Mutating a minibinder against a Burkholderia OmpA-like domain-containing protein

Target sequence: MVKGPACIALAFFSAGTFACSPVHTLDVSFERDSAKVPGDELIRLANWAIDLQLKYPNLDRTSVGGLAEADERQPRVLAQQRAESVKGLLVTLGLGRAPIDVDARLYQSHHLNGVPDNGRRVEIDFLPACPHECPCQGK

Starting binder: SEAEQRRLLAEASEFVKRIEHLSKKLEGDPQFPTPKQIASSIFRILEEQHPDLAAELAALRHEVESL

Predicted complex (target, then binder):
């Protein structure tokens, strides 16, 4: 009489595909045909970035997406310049301690809503490494 | 407007306090910028954009530089 070892069915749980940290977002607005961050937007960005780093001292990554409207001058260049301007500020504010990815695109407005100035911005997505889900954030 | 200028100065003053706190928390991290680097980049932009507030903003820049 041979007792076989119990086979464990725990192999069904793949390693978690958890997002370890929630994404924090900020949009930075620009004047038409300008890649210059306005002063009130600059302070808002700076305070946002500082507050995040005080809460989340360990950084995973940041994404910086530049936008321009098709009727702005040289809009693809402008979108890239806006993203690079914001990236430079984020580096100055300490977010360069982790990778910062930049992209740029033309904004295409929706005909249904006609909302002005939505394509004159940079979209920032910040992802902390800790204190969110993962061994370092489970507390 | 005057209300917007007061708001900007209040926010800039709060930013200085937060830079001091973060700089102490990250003291010795070679990847974290120095207060002087922050001042030369951030406050120089603010001063250029707001010449009517340049003296007040320069005072805040010097406060950051002294951290």

All structures and binding outcomes here were estimated by computation, and none has been measured.

1. The p.Ile19Ala mutant ranked worse than the starting binder, which remained the running best. In the binder's first helix, Ile19 had rested against target Ile50, whereas alanine only grazed it. The shorter side chain probably left this hydrophobic spot less well covered.

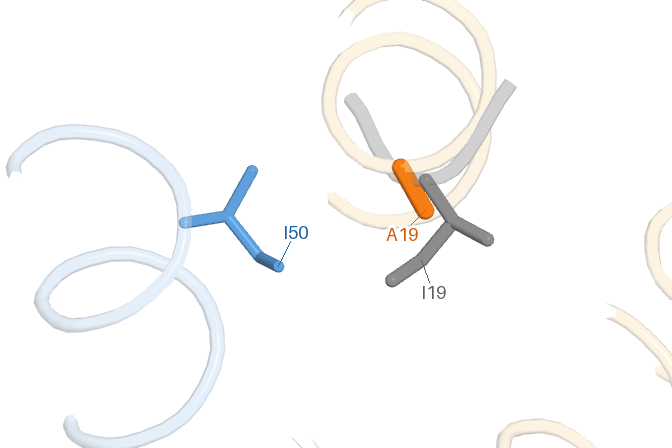
The p.Ile19Ala mutation beside target Ile50, with the old side chain gray, the new one orange and target residues blue. The close-ups each come from a single predicted structure, whose polar contacts are dashed; the text follows the consensus of the predictions, so the two can differ.

2. With p.Leu8Ile, the ranking was about level, and the mutation was not kept. Binder Leu8, in the first helix, had skimmed target Gly39, Asp40 and Ile43, while isoleucine settled onto Ile43. Binder Leu26 gained target Arg97, but binder Leu46 lost target Gly39, so the small shifts may have cancelled out.

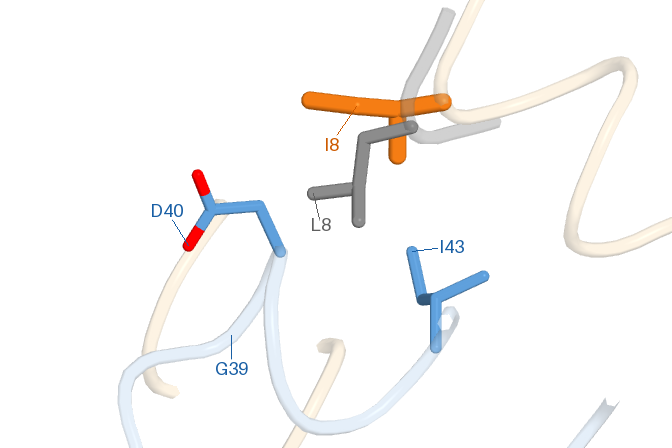
The p.Leu8Ile mutation with target Gly39, Asp40 and Ile43.

3. The p.Leu26Phe mutant underperformed in silico and was dropped. Leucine at this first-helix position had only brushed target Arg97. The larger ring lay against target Gln53, Pro57 and Arg97, and binder Lys25 picked up packing with target Leu54 and Pro57. These added contacts did not explain the decline.

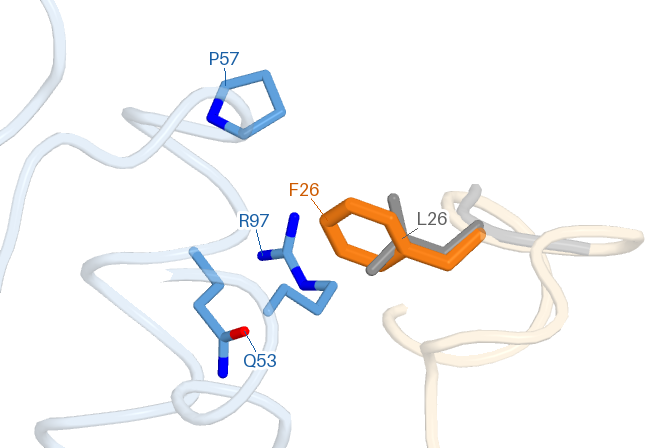
The p.Leu26Phe mutation with target Gln53, Pro57 and Arg97.

4. Combining p.Phe15Leu and p.Leu46Val left predicted binding essentially unchanged, and neither was retained. In the binder's first helix, Phe15 had covered target Ala46, Ile50 and Leu93, but leucine reached only Ala46. In the second helix, Val46 kept target Leu42 and Ile43 while losing Gly39. Both replacements were still hydrophobic, which may be why the reduced coverage was tolerated.

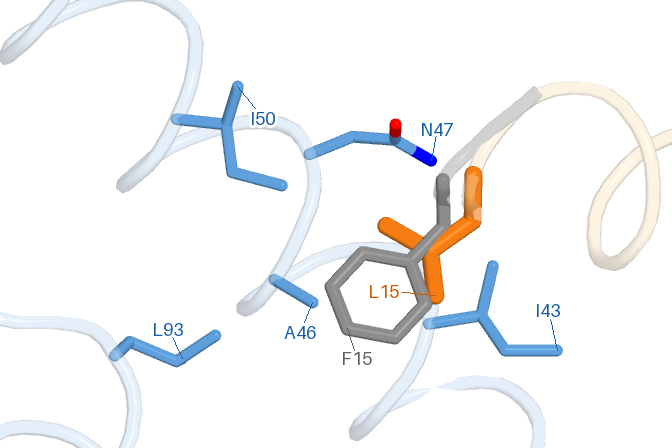
The p.Phe15Leu mutation with target Ile43, Ala46, Asn47, Ile50 and Leu93.

5. Together, p.Lys25Trp and p.Phe32Ser were predicted to weaken binding and were discarded. Binder Lys25 had hydrogen-bonded to the backbone of target Leu54, while tryptophan found no lasting contact. In the binder's second helix, Ser32 replaced the ring's packing against target Gly94 and Arg97 with a hydrogen bond to Arg97. Either loss could have been responsible.

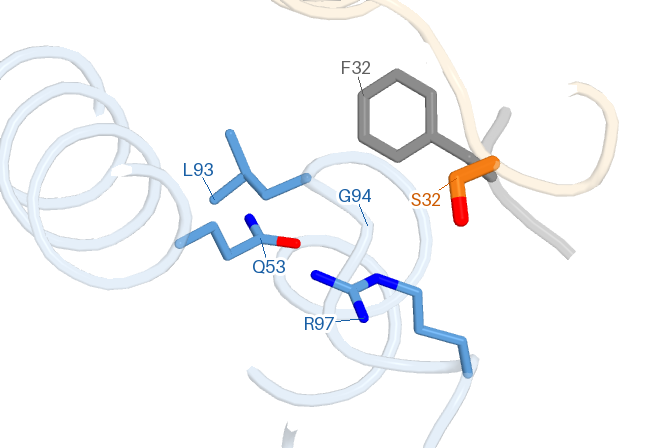
The p.Phe32Ser mutation with target Gln53, Leu93, Gly94 and Arg97.

6. The p.Leu22Phe mutant ranked about the same, leaving the starting binder as the running best. Both side chains met target Ile50, Gln53 and Leu54 from the first helix. Binder Lys25 and Pro33 added packing against target Leu54 and Leu93, respectively, without evident benefit. The site seemed to accept either hydrophobic shape.

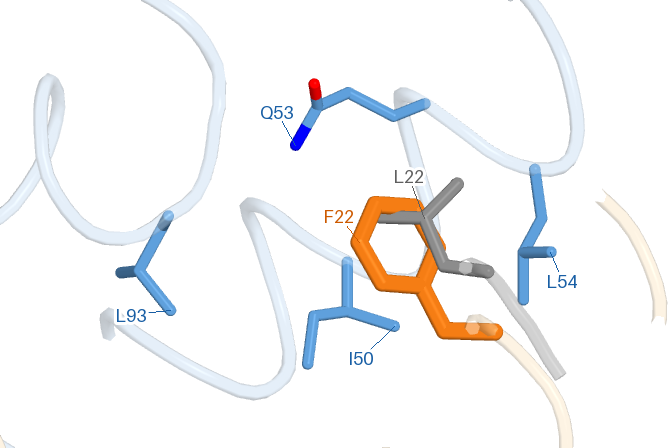
The p.Leu22Phe mutation with target Ile50, Gln53, Leu54 and Leu93.

7. With p.Thr34His, the modelled interaction got stronger, and this mutant became the running best. Neither threonine nor histidine at this second-helix position touched the target consistently. Instead, the binder sat differently: its Phe32 left target Arg97 for Leu54, its Leu22 lost Leu54, and its Pro33 lost target Gly94. The benefit was probably indirect, arising from this rearrangement.

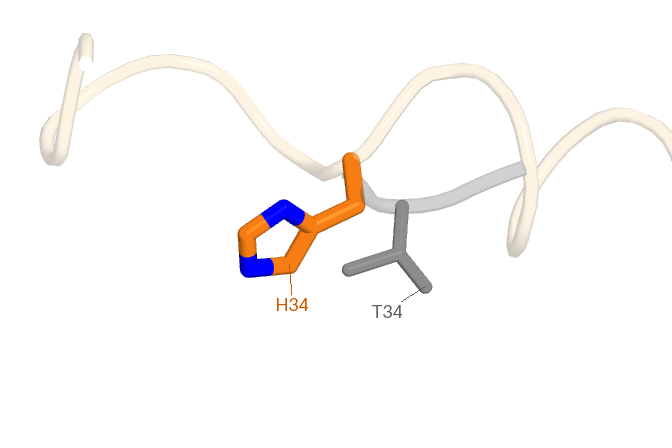
The p.Thr34His mutation, with the old binder laid onto the new pose and no target residue close enough to draw.

8. The p.Ile38Ala mutant ranked worse than the running best and was set aside. From the second helix, alanine still touched target Leu93 as isoleucine had, but binder Phe32 lost target Leu54. Isoleucine's bulk may have helped hold the neighbouring part of the interface in place.

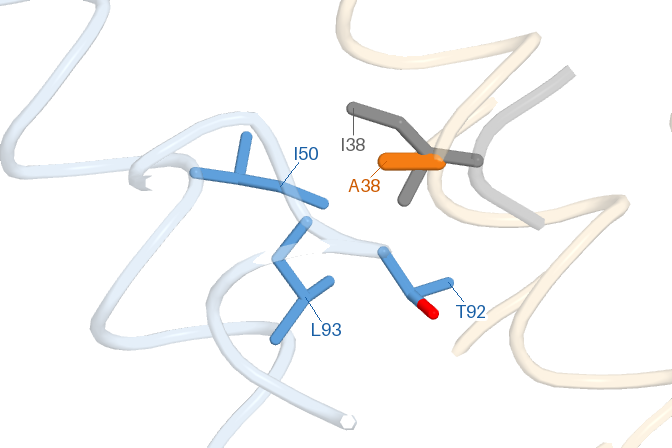
The p.Ile38Ala mutation with target Ile50, Thr92 and Leu93.

9. A mutant carrying p.Phe15His and p.Phe32Val underperformed by a wide margin in silico and was rejected. In the running best, binder Phe15 lay across target Ile43, Ala46, Asn47 and Ile50, but histidine offered only a hydrogen bond to Asn47. Binder Phe32 had covered target Ile50, Gln53 and Leu54, whereas valine merely grazed target Arg97. Uncovering so much hydrophobic surface was the likely cause, though the mutations' shares could not be separated.

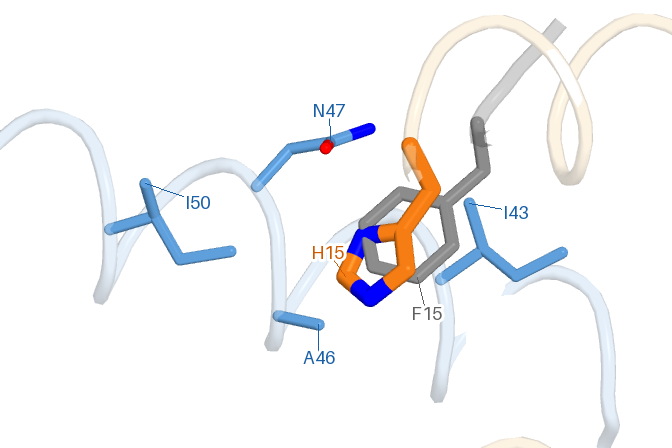
The p.Phe15His mutation with target Ile43, Ala46, Asn47 and Ile50.

10. The p.Phe32Tyr mutation made no clear difference to the ranking and was not adopted. Tyrosine held target Gln53 and Leu54 but lost Ile50. Binder Leu22 regained Leu54, and binder Glu11 no longer sat near the like charge of target Asp40. Keeping an aromatic ring apparently preserved most of what this position supplied.

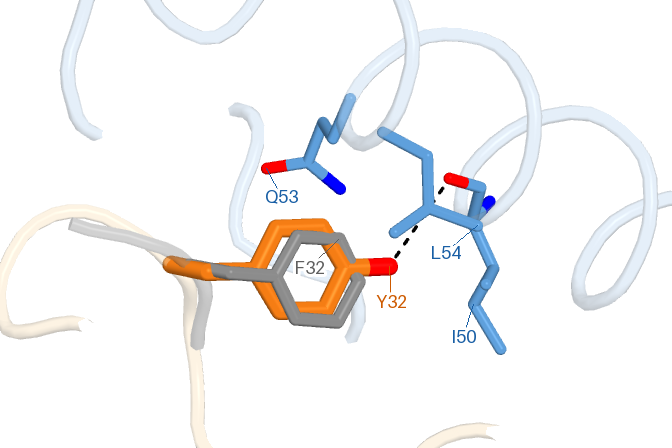
The p.Phe32Tyr mutation with target Ile50, Gln53 and Leu54.

11. Pairing p.Leu8Lys with p.Ile42Phe made the modelled interaction much weaker, so both were dropped. Binder Lys8 gave up leucine's packing against target Gly39 and scarcely reached Asp40. In the second helix, Phe42 kept isoleucine's partners, target Leu42, Ala46 and Leu93, and added Leu89. Meanwhile, binder Phe15 shifted off target Ile43 and Asn47 and onto Leu93. The bulkier Phe42 may have displaced the binder, although the lysine could also have contributed.

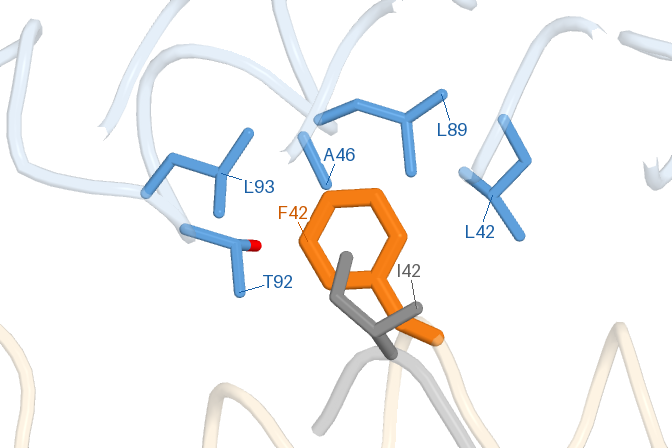
The p.Ile42Phe mutation with target Leu42, Ala46, Leu89, Thr92 and Leu93.

12. The mutant with p.Ile42Glu and p.Ile45Val ranked far worse and was not carried forward. Binder Glu42 stayed against target Leu42 and Leu93 and hydrogen-bonded to Thr92, but lost Ala46. Binder Val45 touched target Leu42, as isoleucine had. Burying a carboxylate among hydrophobic side chains is costly, making glutamate the likelier cause, though it was not tested alone.

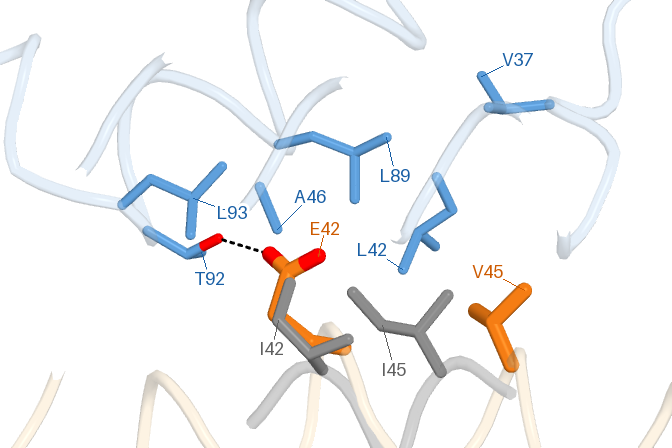
The p.Ile42Glu and p.Ile45Val mutations with target Val37, Leu42, Ala46, Leu89, Thr92 and Leu93.

13. The combination of p.Lys25Leu and p.Pro35Phe outperformed the running best in silico and replaced it, with His34 retained. Binder position 25 had no stable target contact before or after. In the second helix, Pro35 had also lacked one, but phenylalanine covered target Ile50, Gln53 and Leu54, taking over the latter two from binder Phe32. Binder Gln31 gained a hydrogen bond to the backbone of target Gln53, and binder His34 also bonded to that residue. The new ring offered a plausible explanation, but Leu25 or the removal of a helix-restricting proline may also have helped.

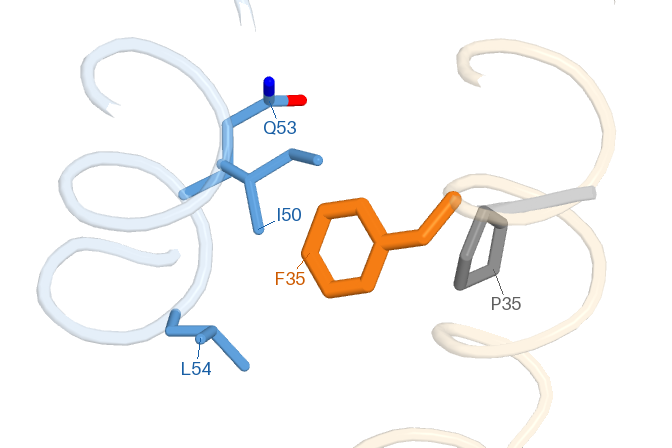
The p.Pro35Phe mutation with target Ile50, Gln53 and Leu54.

14. Introducing p.Leu8Ser and p.Ser41Asn was predicted to weaken binding, and the running best stood. Binder Ser8 lost leucine's contact with target Gly39 and formed no steady replacement. In the second helix, Asn41 leaned on target Thr92, which serine had only skimmed. The lost hydrophobic contact may have outweighed that gain, but neither mutation was isolated.

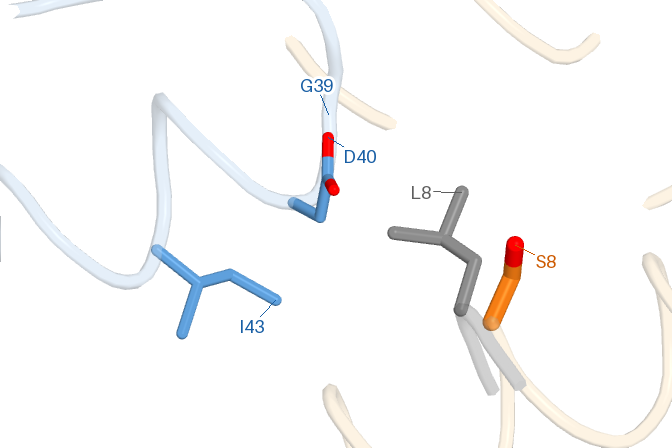
The p.Leu8Ser mutation with target Gly39, Asp40 and Ile43.

15. With p.Arg18Tyr and p.Gln31Asp, the ranking hardly moved, and neither was kept. In the first helix, binder Arg18 had hydrogen-bonded to target Asn47, including its backbone, and formed a salt bridge with target Asp51. Tyrosine instead hydrogen-bonded to Asp51 and rested on target Ile50, which binder Ile38 now also reached. Binder Asp31 lost the bond to the backbone of target Gln53. New packing may have offset the lost polar interactions.

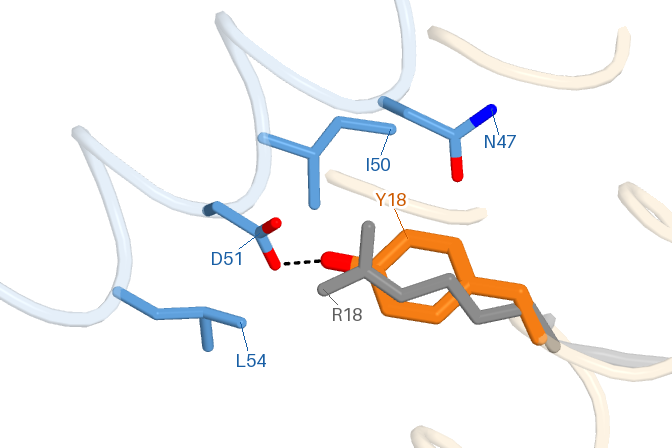
The p.Arg18Tyr mutation with target Asn47, Ile50, Asp51 and Leu54.

16. The mutant bearing p.Ile19Glu and p.Ile38Leu ranked worse and was discarded. Direct contacts changed little, with binder position 19 still grazing target Ile50 and position 38 still against target Leu93. However, binder Gln31 and His34 lost their hydrogen bonds to target Gln53, and binder Arg18 lost its bond to the backbone of target Asn47. Either the new charge or the altered branching may have disturbed the binder's seating.

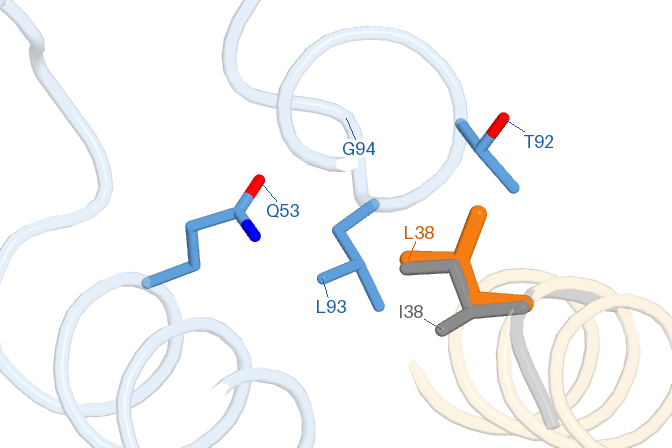
The p.Ile38Leu mutation with target Gln53, Thr92, Leu93 and Gly94.

17. Predicted binding stayed about level with p.Glu11Asn, which was not retained. In the first helix, binder Glu11 had sat near the similarly charged target Asp40. Asparagine hydrogen-bonded to Asp40, and binder Leu8 also came to lie against it. The chemistry looked more compatible, but the original repulsion may have cost little.

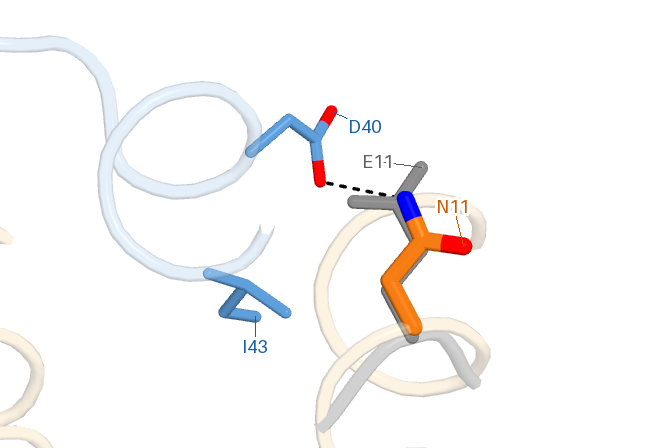
The p.Glu11Asn mutation with target Asp40 and Ile43.

18. The p.Phe35Arg mutant ranked far worse and was rejected. Arginine kept target Leu54 but lost the ring's packing against Ile50 and Gln53, and the hydrogen bonds from binder Gln31 and His34 to target Gln53 disappeared. This single mutation suggested that Phe35 both covered the hydrophobic patch and positioned its polar neighbours, which a flexible, charged side chain could not do.

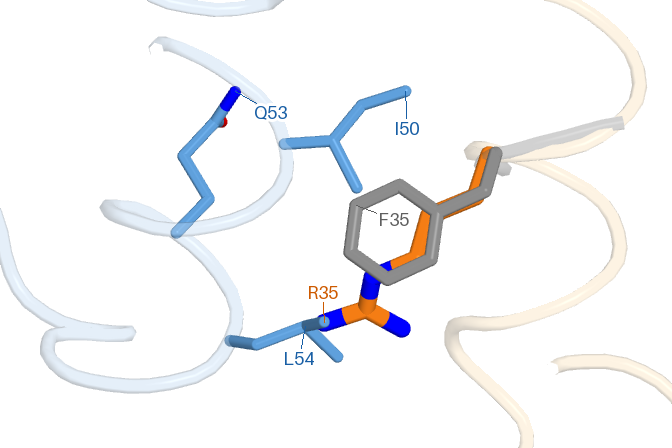
The p.Phe35Arg mutation with target Ile50, Gln53 and Leu54.

The best design overall was mutant 13, carrying p.Lys25Leu, p.Thr34His and p.Pro35Phe. It ranked far better than the starting binder and had a confidently predicted interface.

Final binder: SEAEQRRLLAEASEFVKRIEHLSKLLEGDPQFPHFKQIASSIFRILEEQHPDLAAELAALRHEVESL

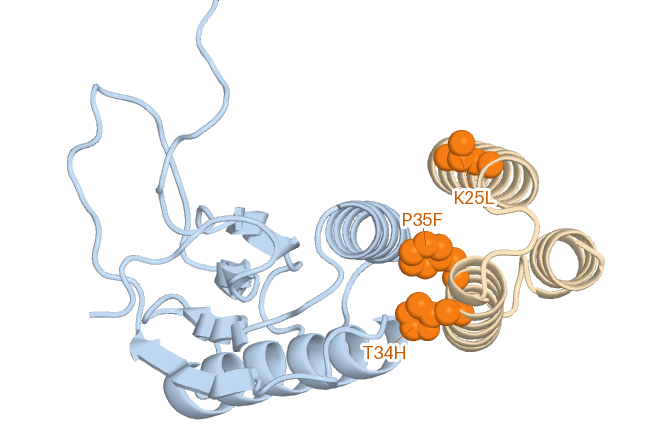
The whole final complex, with the target pale blue, the binder pale orange and side chains that differ from the start as orange spheres.

For this target, the predictions favored hydrophobic coverage of a largely helical surface. Binder Phe35 lay over target Ile50, Gln53 and Leu54, and binder Phe15 over target Ile43, Ala46, Asn47 and Ile50. Binder Ile38, Ile42, Ile45 and Leu46 covered the patch around target Leu42 and Leu93. The predictions favored an aromatic ring at binder position 35, a hydrophobic residue at 15, aliphatic residues at 8, 45 and 46, and isoleucine at 19, 38 and 42.

Polar partners completed the interface: binder Arg18 met target Asn47 and Asp51, and binder Gln31 and His34 met target Gln53. Histidine was favored at 34, while 11, 18 and 31 appeared more flexible in their requirements.

The predictions argued against arginine at binder position 35 and alanine at 19 or 38. Less certainly, because the mutations came in pairs, they disfavored charge or extra bulk at 42, polar residues at 8 and 15, and small residues at 32. Added contacts alone, as with phenylalanine at 26, did not ensure a better ranking.